# Substitutions in a minibinder against a Natronomonas molybdopterin-binding domain protein

The target was a molybdopterin-binding domain protein from Natronomonas.

Target sequence: MSDQFDTLDRSHVAGDAGGDLRALAERHGLDTLDRETACSSGEPIEGRWRGVPLSALLDAADPEATHLVVEAADGFRVCVPVADALFGILAVERLDAPDEGLPRLVVPSVDGPRMAKHVRRLDTERLPPGTEPETLERLAPDSE

Starting binder: SEELEEELEEALEEFREAVENGEYEKISEEDFKEAIEIIDKQLDELEEADPDDKEIKNYKEKFEKLKKRLGNNKRSIRDLLFFLRAIIDYLNR

Structure prediction before any mutation:
């Protein structure tokens, strides 16, 4: 219940794209990201999150990075192309419902099972052509 | 085309140098729009070559969203740099 209100104060994310989330939020602000399910006038929003823009986190990282590697506290790890990550946030708050998985990776093109929970580490990587991103992932069995 | 790939690489180097040296003012508004145009042309060529490629369609959709938020700031220049890199890496796979 209180995890959403405490996340900025408790969140230091390791890695070359990480940092003290409170300091980053104060410096860059927080973005709101709405995920919608089906679209017609008045349809419900799947979820609404607020967090540190991943593009701001990537500003301090390697400008030649091709991927962002996101690691959860339980060792779950997903590899997201930077082009996708630019539209996402490291959510520190969910506005429409409680979220026990904060800080959470929320990226429009990343399916729910891959939205890493309790993120503890963010790294950039340069994957040469022909390198499979899956080599950097550690997904839970049957997570699809 | 080979010509567009060279233009992409030149834009990448220009943007990378500006970011690396902290000299964001060296990227004029015209340079910025030219980079956008080069990316658009390259994505159009890739889509024409393989109209069913979902990855290219996703890149085009993402680029249209990116263009709507581009402005006169360091974040926008860095966003374009990352996107230029992503396209060039796709071309080299």
């Amino acid at each position: 219940m209180s995890d959403q209100f405490d996340t900025l104060d408790r969140s230091h994310v390791a890695g070359d794209a990480g940092g003290d989330l409170r300091a980053l939020a104060e410096r860059h602000g927080l973005d709101t990201l709405d995920r919608e399910t089906a679209c017609s006038s008045g349809e419900p929003i799947e979820g609404r999150w607020r967090g540190v823009p991943l593009s701001a986190l990537l500003d301090a990282a390697d400008p030649e990075a091709t991927h962002l590697v996101v690691e959860a506290a339980d060792g779950f790890r997903v590899c997201v192309p930077v082009a996708d990550a630019l539209f996402g946030i490291l959510a520190v708050e969910r506005l429409d419902a409680p979220d026990e998985g904060l800080p959470r990776l929320v990226v429009p093109s990343v399916d729910g099972p891959r939205m890493a929970k309790h993120v503890r580490r963010l790294d950039t990587e340069r994957l040469p052509p022909g390198t499979e991103p899956e080599t950097l992932e550690r997904l839970a069995p049957d997570s699809e | 085309s080979e010509e567009l790939e060279e233009e992409l690489e030149e834009a990448l180097e220009e943007f990378r140098e500006a970011v690396e040296n902290g000299e964001y003012e060296k990227i004029s508004e015209e340079d910025f729009k030219e980079a956008i145009e080069i990316i658009d042309k390259q994505l159009d060529e890739l889509e024409e070559a393989d109209p069913d490629d979902k990855e290219i369609k996703n890149y085009k959709e993402k680029f249209e969203k990116l263009k709507k938020r581009l402005g006169n700031n360091k974040r926008s220049i860095r966003d374009l740099l990352f996107f230029l890199r992503a396209i060039i890496d796709y071309l080299n796979r």

All structures and effects on binding described here were computed, and none was measured experimentally.

Trial 1. D79->Y was predicted to impair binding. In the starting design, this aspartate on binder helix 4 only grazed target S55 and L86, and with tyrosine the binder could not be placed reliably. The added bulk or the lost charge may have been responsible.

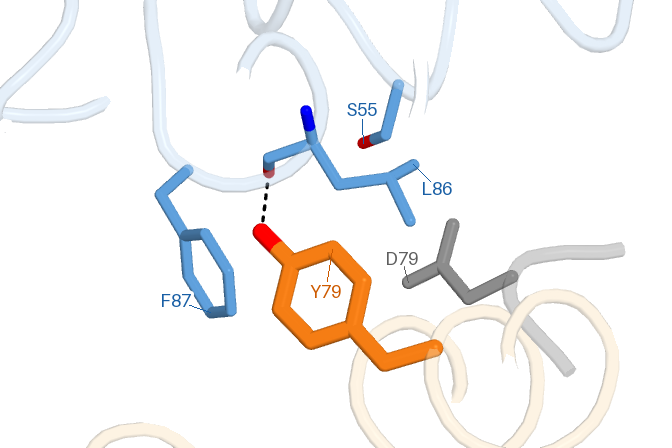
D79->Y near target S55, L86 and F87, with the old side chain in gray, the new one in orange and target residues in blue. In every panel, a dashed line is a polar contact in that particular model; a bond that most other predictions lack is treated as absent in the text.

Trial 2. V19->I was predicted to improve binding and became the current lead. The valine on helix 1 had no consistent contact with the target, whereas isoleucine just reached target P63. Binder R78 also came to rest against that proline, suggesting that one extra carbon helped close the interface around it.

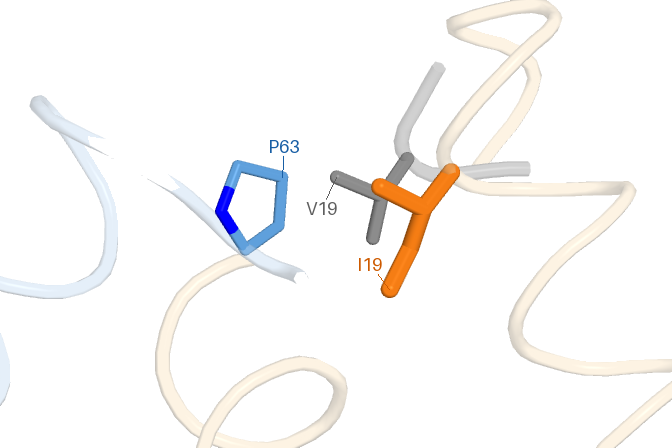
V19->I beside target P63.

Trial 3. R85->L was expected to hurt. The helix 4 arginine had brushed target E64 and A65, and leucine left the binding mode uncertain. A long, positive side chain may suit this acidic loop better than a short hydrophobic one.

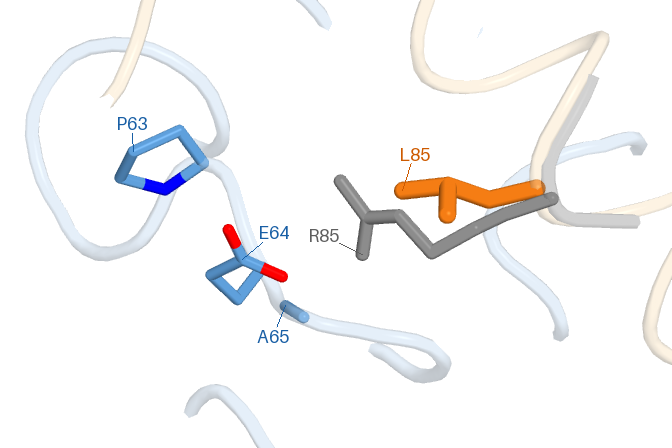
R85->L overlaid on the earlier pose, near target P63, E64 and A65.

Trial 4. K62->Y was predicted to be severely damaging. The lysine on helix 3 had formed a salt bridge with target D84 and lain against target F87. Tyrosine gave no dependable complex, perhaps because its rigid ring fitted poorly between them.

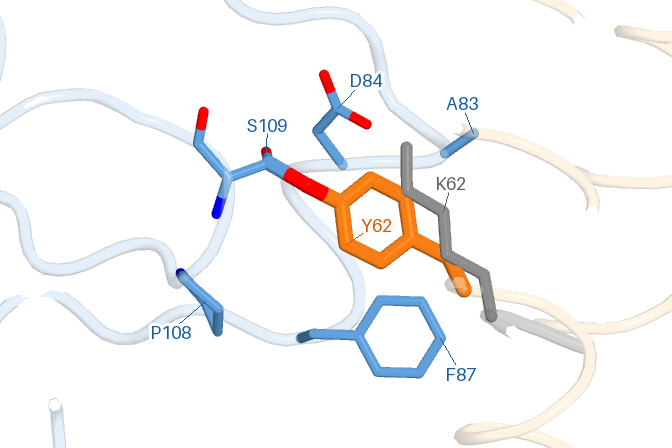
K62->Y among target A83, D84, F87, P108 and S109.

Trial 5. D79->N was far inferior to the current lead by the score. The aspartate had rested against target L86, and the asparagine variant found no convincing placement. Since asparagine is about the same size as aspartate, loss of the negative charge is a plausible explanation for both this result and that of tyrosine, although no salt bridge to the target accounted for it.

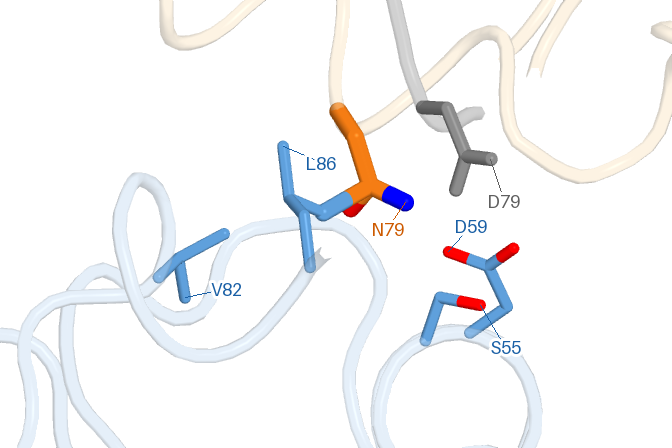
D79->N near target S55, D59, V82 and L86.

Trial 6. K62->N was predicted to stabilize the complex and was carried forward. Asparagine gave up the salt bridge to target D84 but stayed against target F87, and binder N58 gained a hydrogen bond to D84. Binder R75 left target D31, P53 and S55 to pair with target D59, while binder R78 gained a hydrogen bond to the S55 backbone. The lysine's charge thus appeared dispensable, which points to size or shape as the problem with tyrosine.

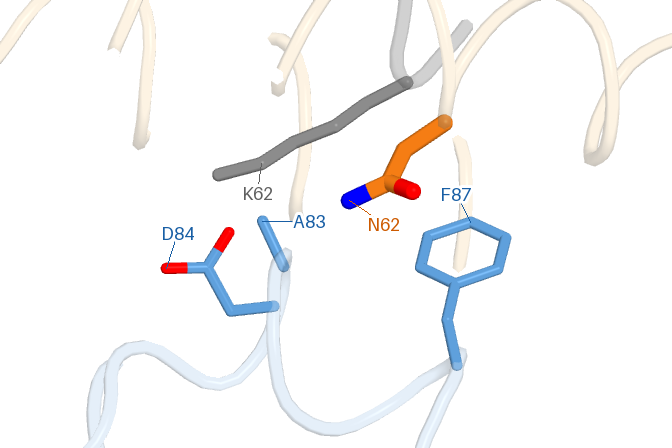
K62->N beside target A83, D84 and F87.

Trial 7. E34->K was predicted to destabilize the complex. Neither side chain at this helix 2 position engaged the target, yet binder R75 lost its salt bridge to target D59 and binder R78 its hydrogen bonds to target S55. Any effect of the charge reversal was presumably indirect.

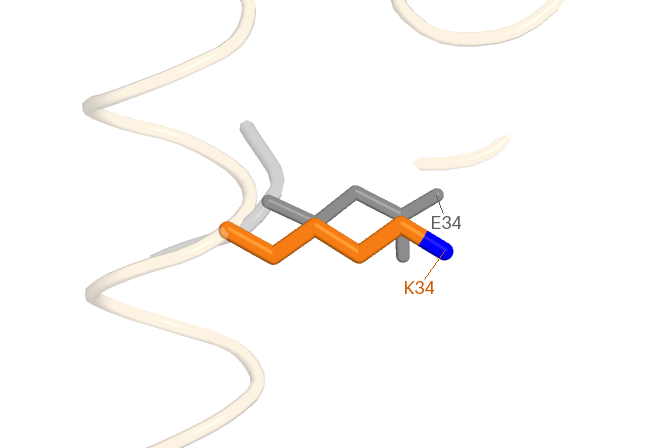
E34->K, with no target residue close enough to draw.

Trial 8. L66->K was expected to hurt badly. The helix 3 leucine had lightly touched target F87, but lysine hydrogen-bonded to target S55 and the binder shifted. Binder R69 traded the backbone of target L86 for a salt bridge with target D31, and binder R78 settled against target D59. Binder N58 and K65 lost their hold on target D84 and F87, respectively. The new contacts apparently could not make up for loosening the patch around F87.

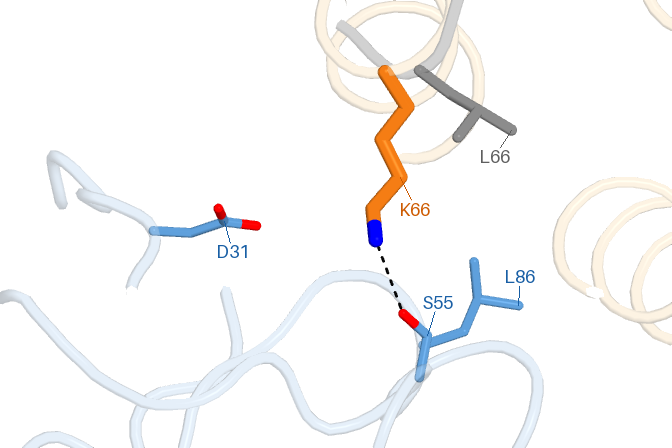
L66->K near target D31, S55 and L86, with the old binder overlaid on the new pose.

Trial 9. F82->D was predicted to impair binding greatly. The phenylalanine on helix 4 had nestled against target V82 and L86, and no reliable arrangement emerged with aspartate. The substitution probably both removed hydrophobic packing and put a charge where it would be costly to bury.

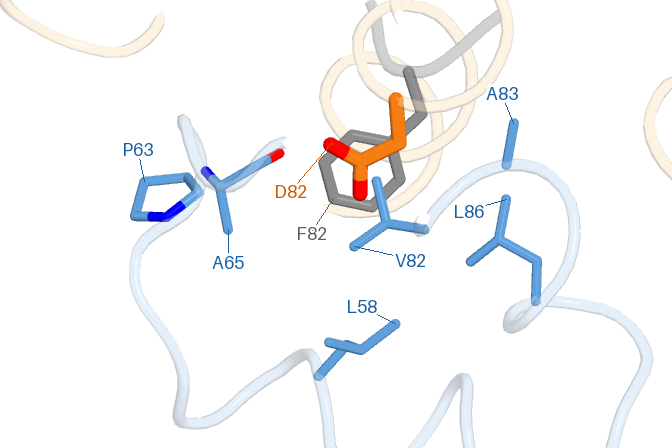
F82->D overlaid on the earlier pose, near target L58, P63, V82 and L86.

Trial 10. R78->I was predicted to be highly damaging. This helix 4 arginine had hydrogen-bonded to target S55 and the backbones of S55 and L58, lain along L58, and formed a salt bridge with target D59. Isoleucine, which cannot make those polar interactions, only leaned on target P63. Packing of binder R16 with target E64 and of binder D79 with target L86 also disappeared.

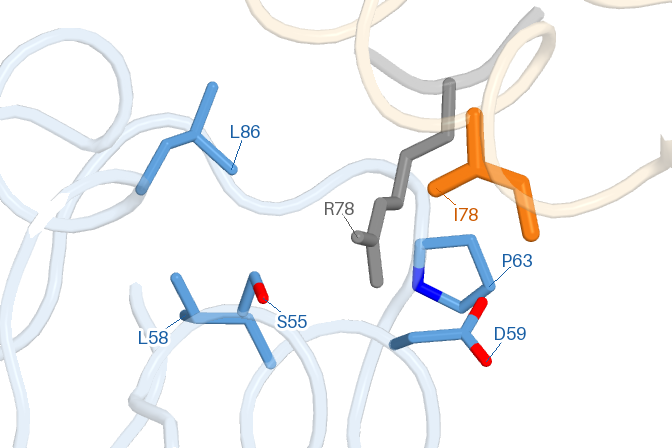
R78->I among target S55, L58, D59, P63 and L86.

Trial 11. R78->E was predicted to destabilize the complex strongly. The arginine's network with target S55, L58 and D59 gave way to an ill-defined binding mode. Glutamate cannot donate those hydrogen bonds and would likely be repelled by D59.

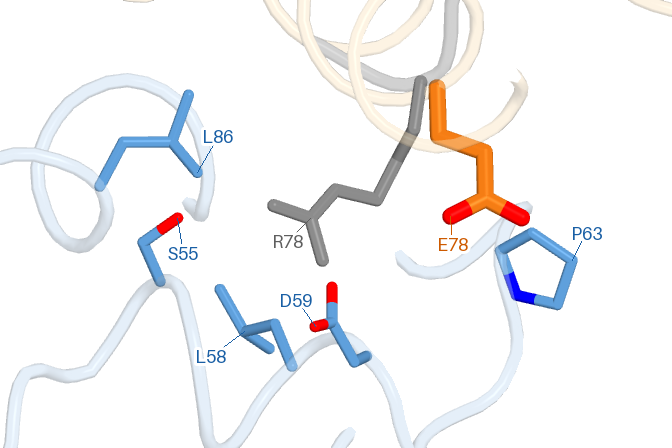
R78->E overlaid on the earlier pose, near target S55, L58 and D59.

Trial 12. N73->D was predicted to improve binding greatly and joined the current lead. Neither residue, in the loop before helix 4, made lasting contact with the target, but binder D89 and N92 now packed against target P129. Aspartate may have steadied the loop or the start of the helix, though the contacts did not establish a cause.

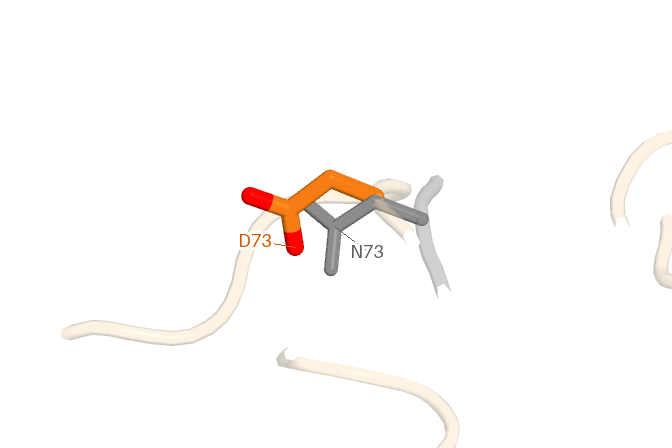
N73->D, with no target residue within drawing range.

Trial 13. R93->L was inferior by the score. The binder's terminal arginine had skimmed target P129, whereas leucine made no persistent contact, and binder D89 and N92 also came away from that proline. The arginine may have helped position this end of the binder.

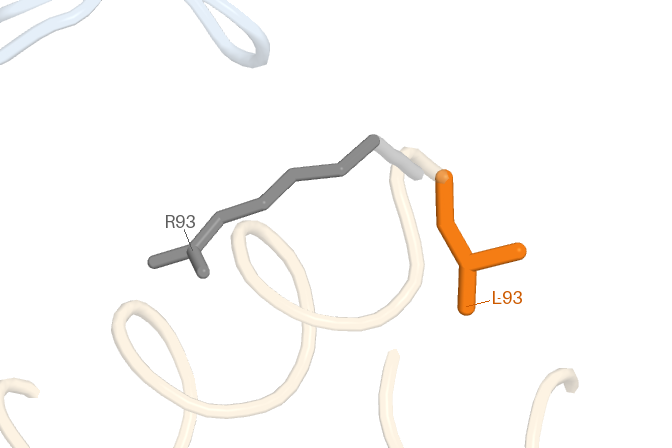
R93->L with the old binder overlaid on the new pose and no target residue near enough to show.

Trial 14. K68->G was predicted to be tolerated, with no clear gain, and was not kept. Neither residue at this helix 3 position held on to the target. Binder R85 gained packing against target E64, without evident benefit.

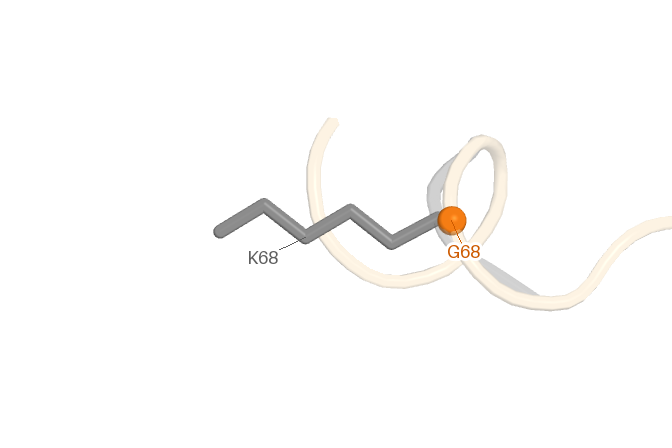
K68->G, with no target residue close enough to appear.

Trial 15. E34->K, now made in the lead carrying D73, was expected neither to help nor to hurt and was not adopted. The position again had no stable target contact. Binder R85 came against target R126, while binder R75 parted from target A56. The contrast with trial 7 suggests that this substitution's effect depended on the rest of the design.

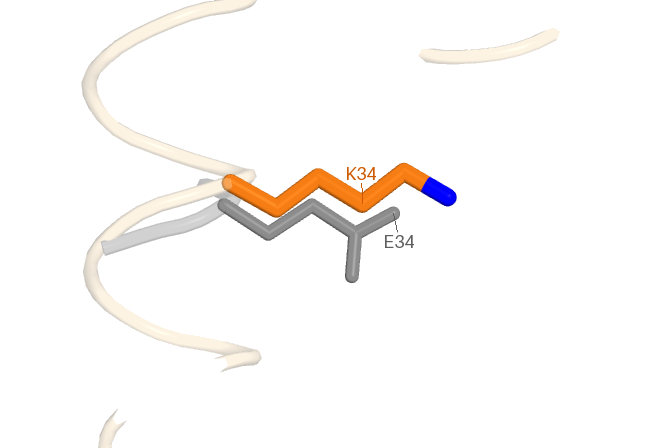
E34->K, without any target residue in drawing range.

Trial 16. E64->K, on binder helix 3, was predicted to leave binding about the same, so the current lead stood. Neither glutamate nor lysine interacted steadily with the target, consistent with a position indifferent to the sign of its charge.

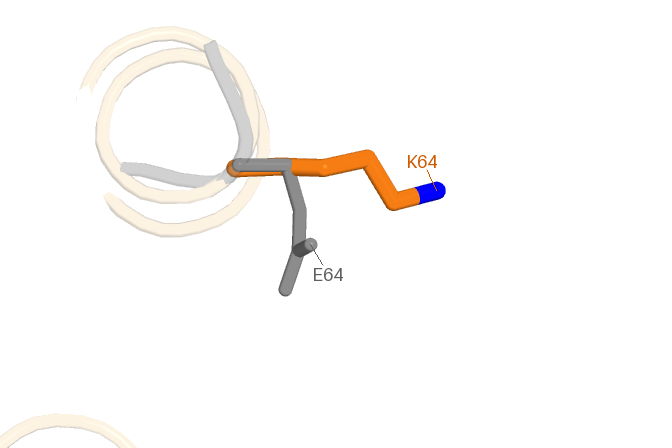
Binder E64->K, with no target residue near enough to draw.

The best design was the lead from trial 12, V19->I + K62->N + N73->D. It was far superior to the start by the score, and its interface was modeled with confidence.

Final binder: SEELEEELEEALEEFREAIENGEYEKISEEDFKEAIEIIDKQLDELEEADPDDKEIKNYKENFEKLKKRLGNDKRSIRDLLFFLRAIIDYLNR

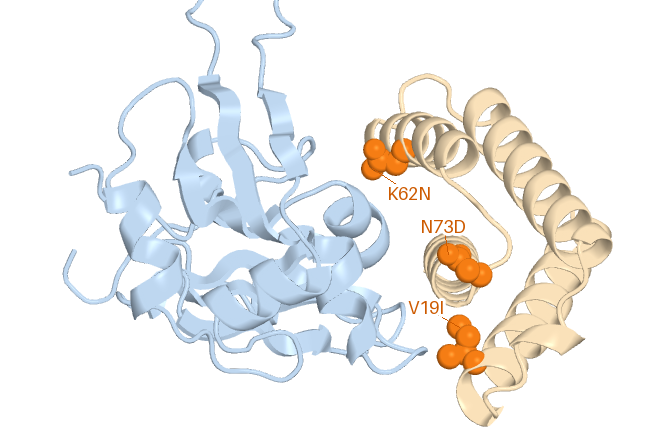
The final complex, with the target in pale blue, the binder in pale orange and the side chains changed from the start as orange spheres.

The predictions favored an interface carried by binder helices 3 and 4, with nonpolar packing at its center. Binder F82 covered target L58, V82 and L86, and binder F83, which was never varied, covered target A83, L86 and F87. Binder N62, K65, L66 and R69 also gathered around F87, while binder I19 and L81 met target P63.

Around this center, the models preferred arginine at binder position 78, bridging target D59 and the nearby backbone, and a compact amide at 62, which in the final design joined binder N58 in hydrogen-bonding to target D84. They also favored aspartate at binder positions 73 and 79 and arginine at 85 and 93, for less evident reasons. The substitutions to avoid, by these predictions, were above all those that put a charge in place of binder L66 or F82, a bulky ring at 62, a neutral residue at 79, or a hydrophobic or acidic one at 78.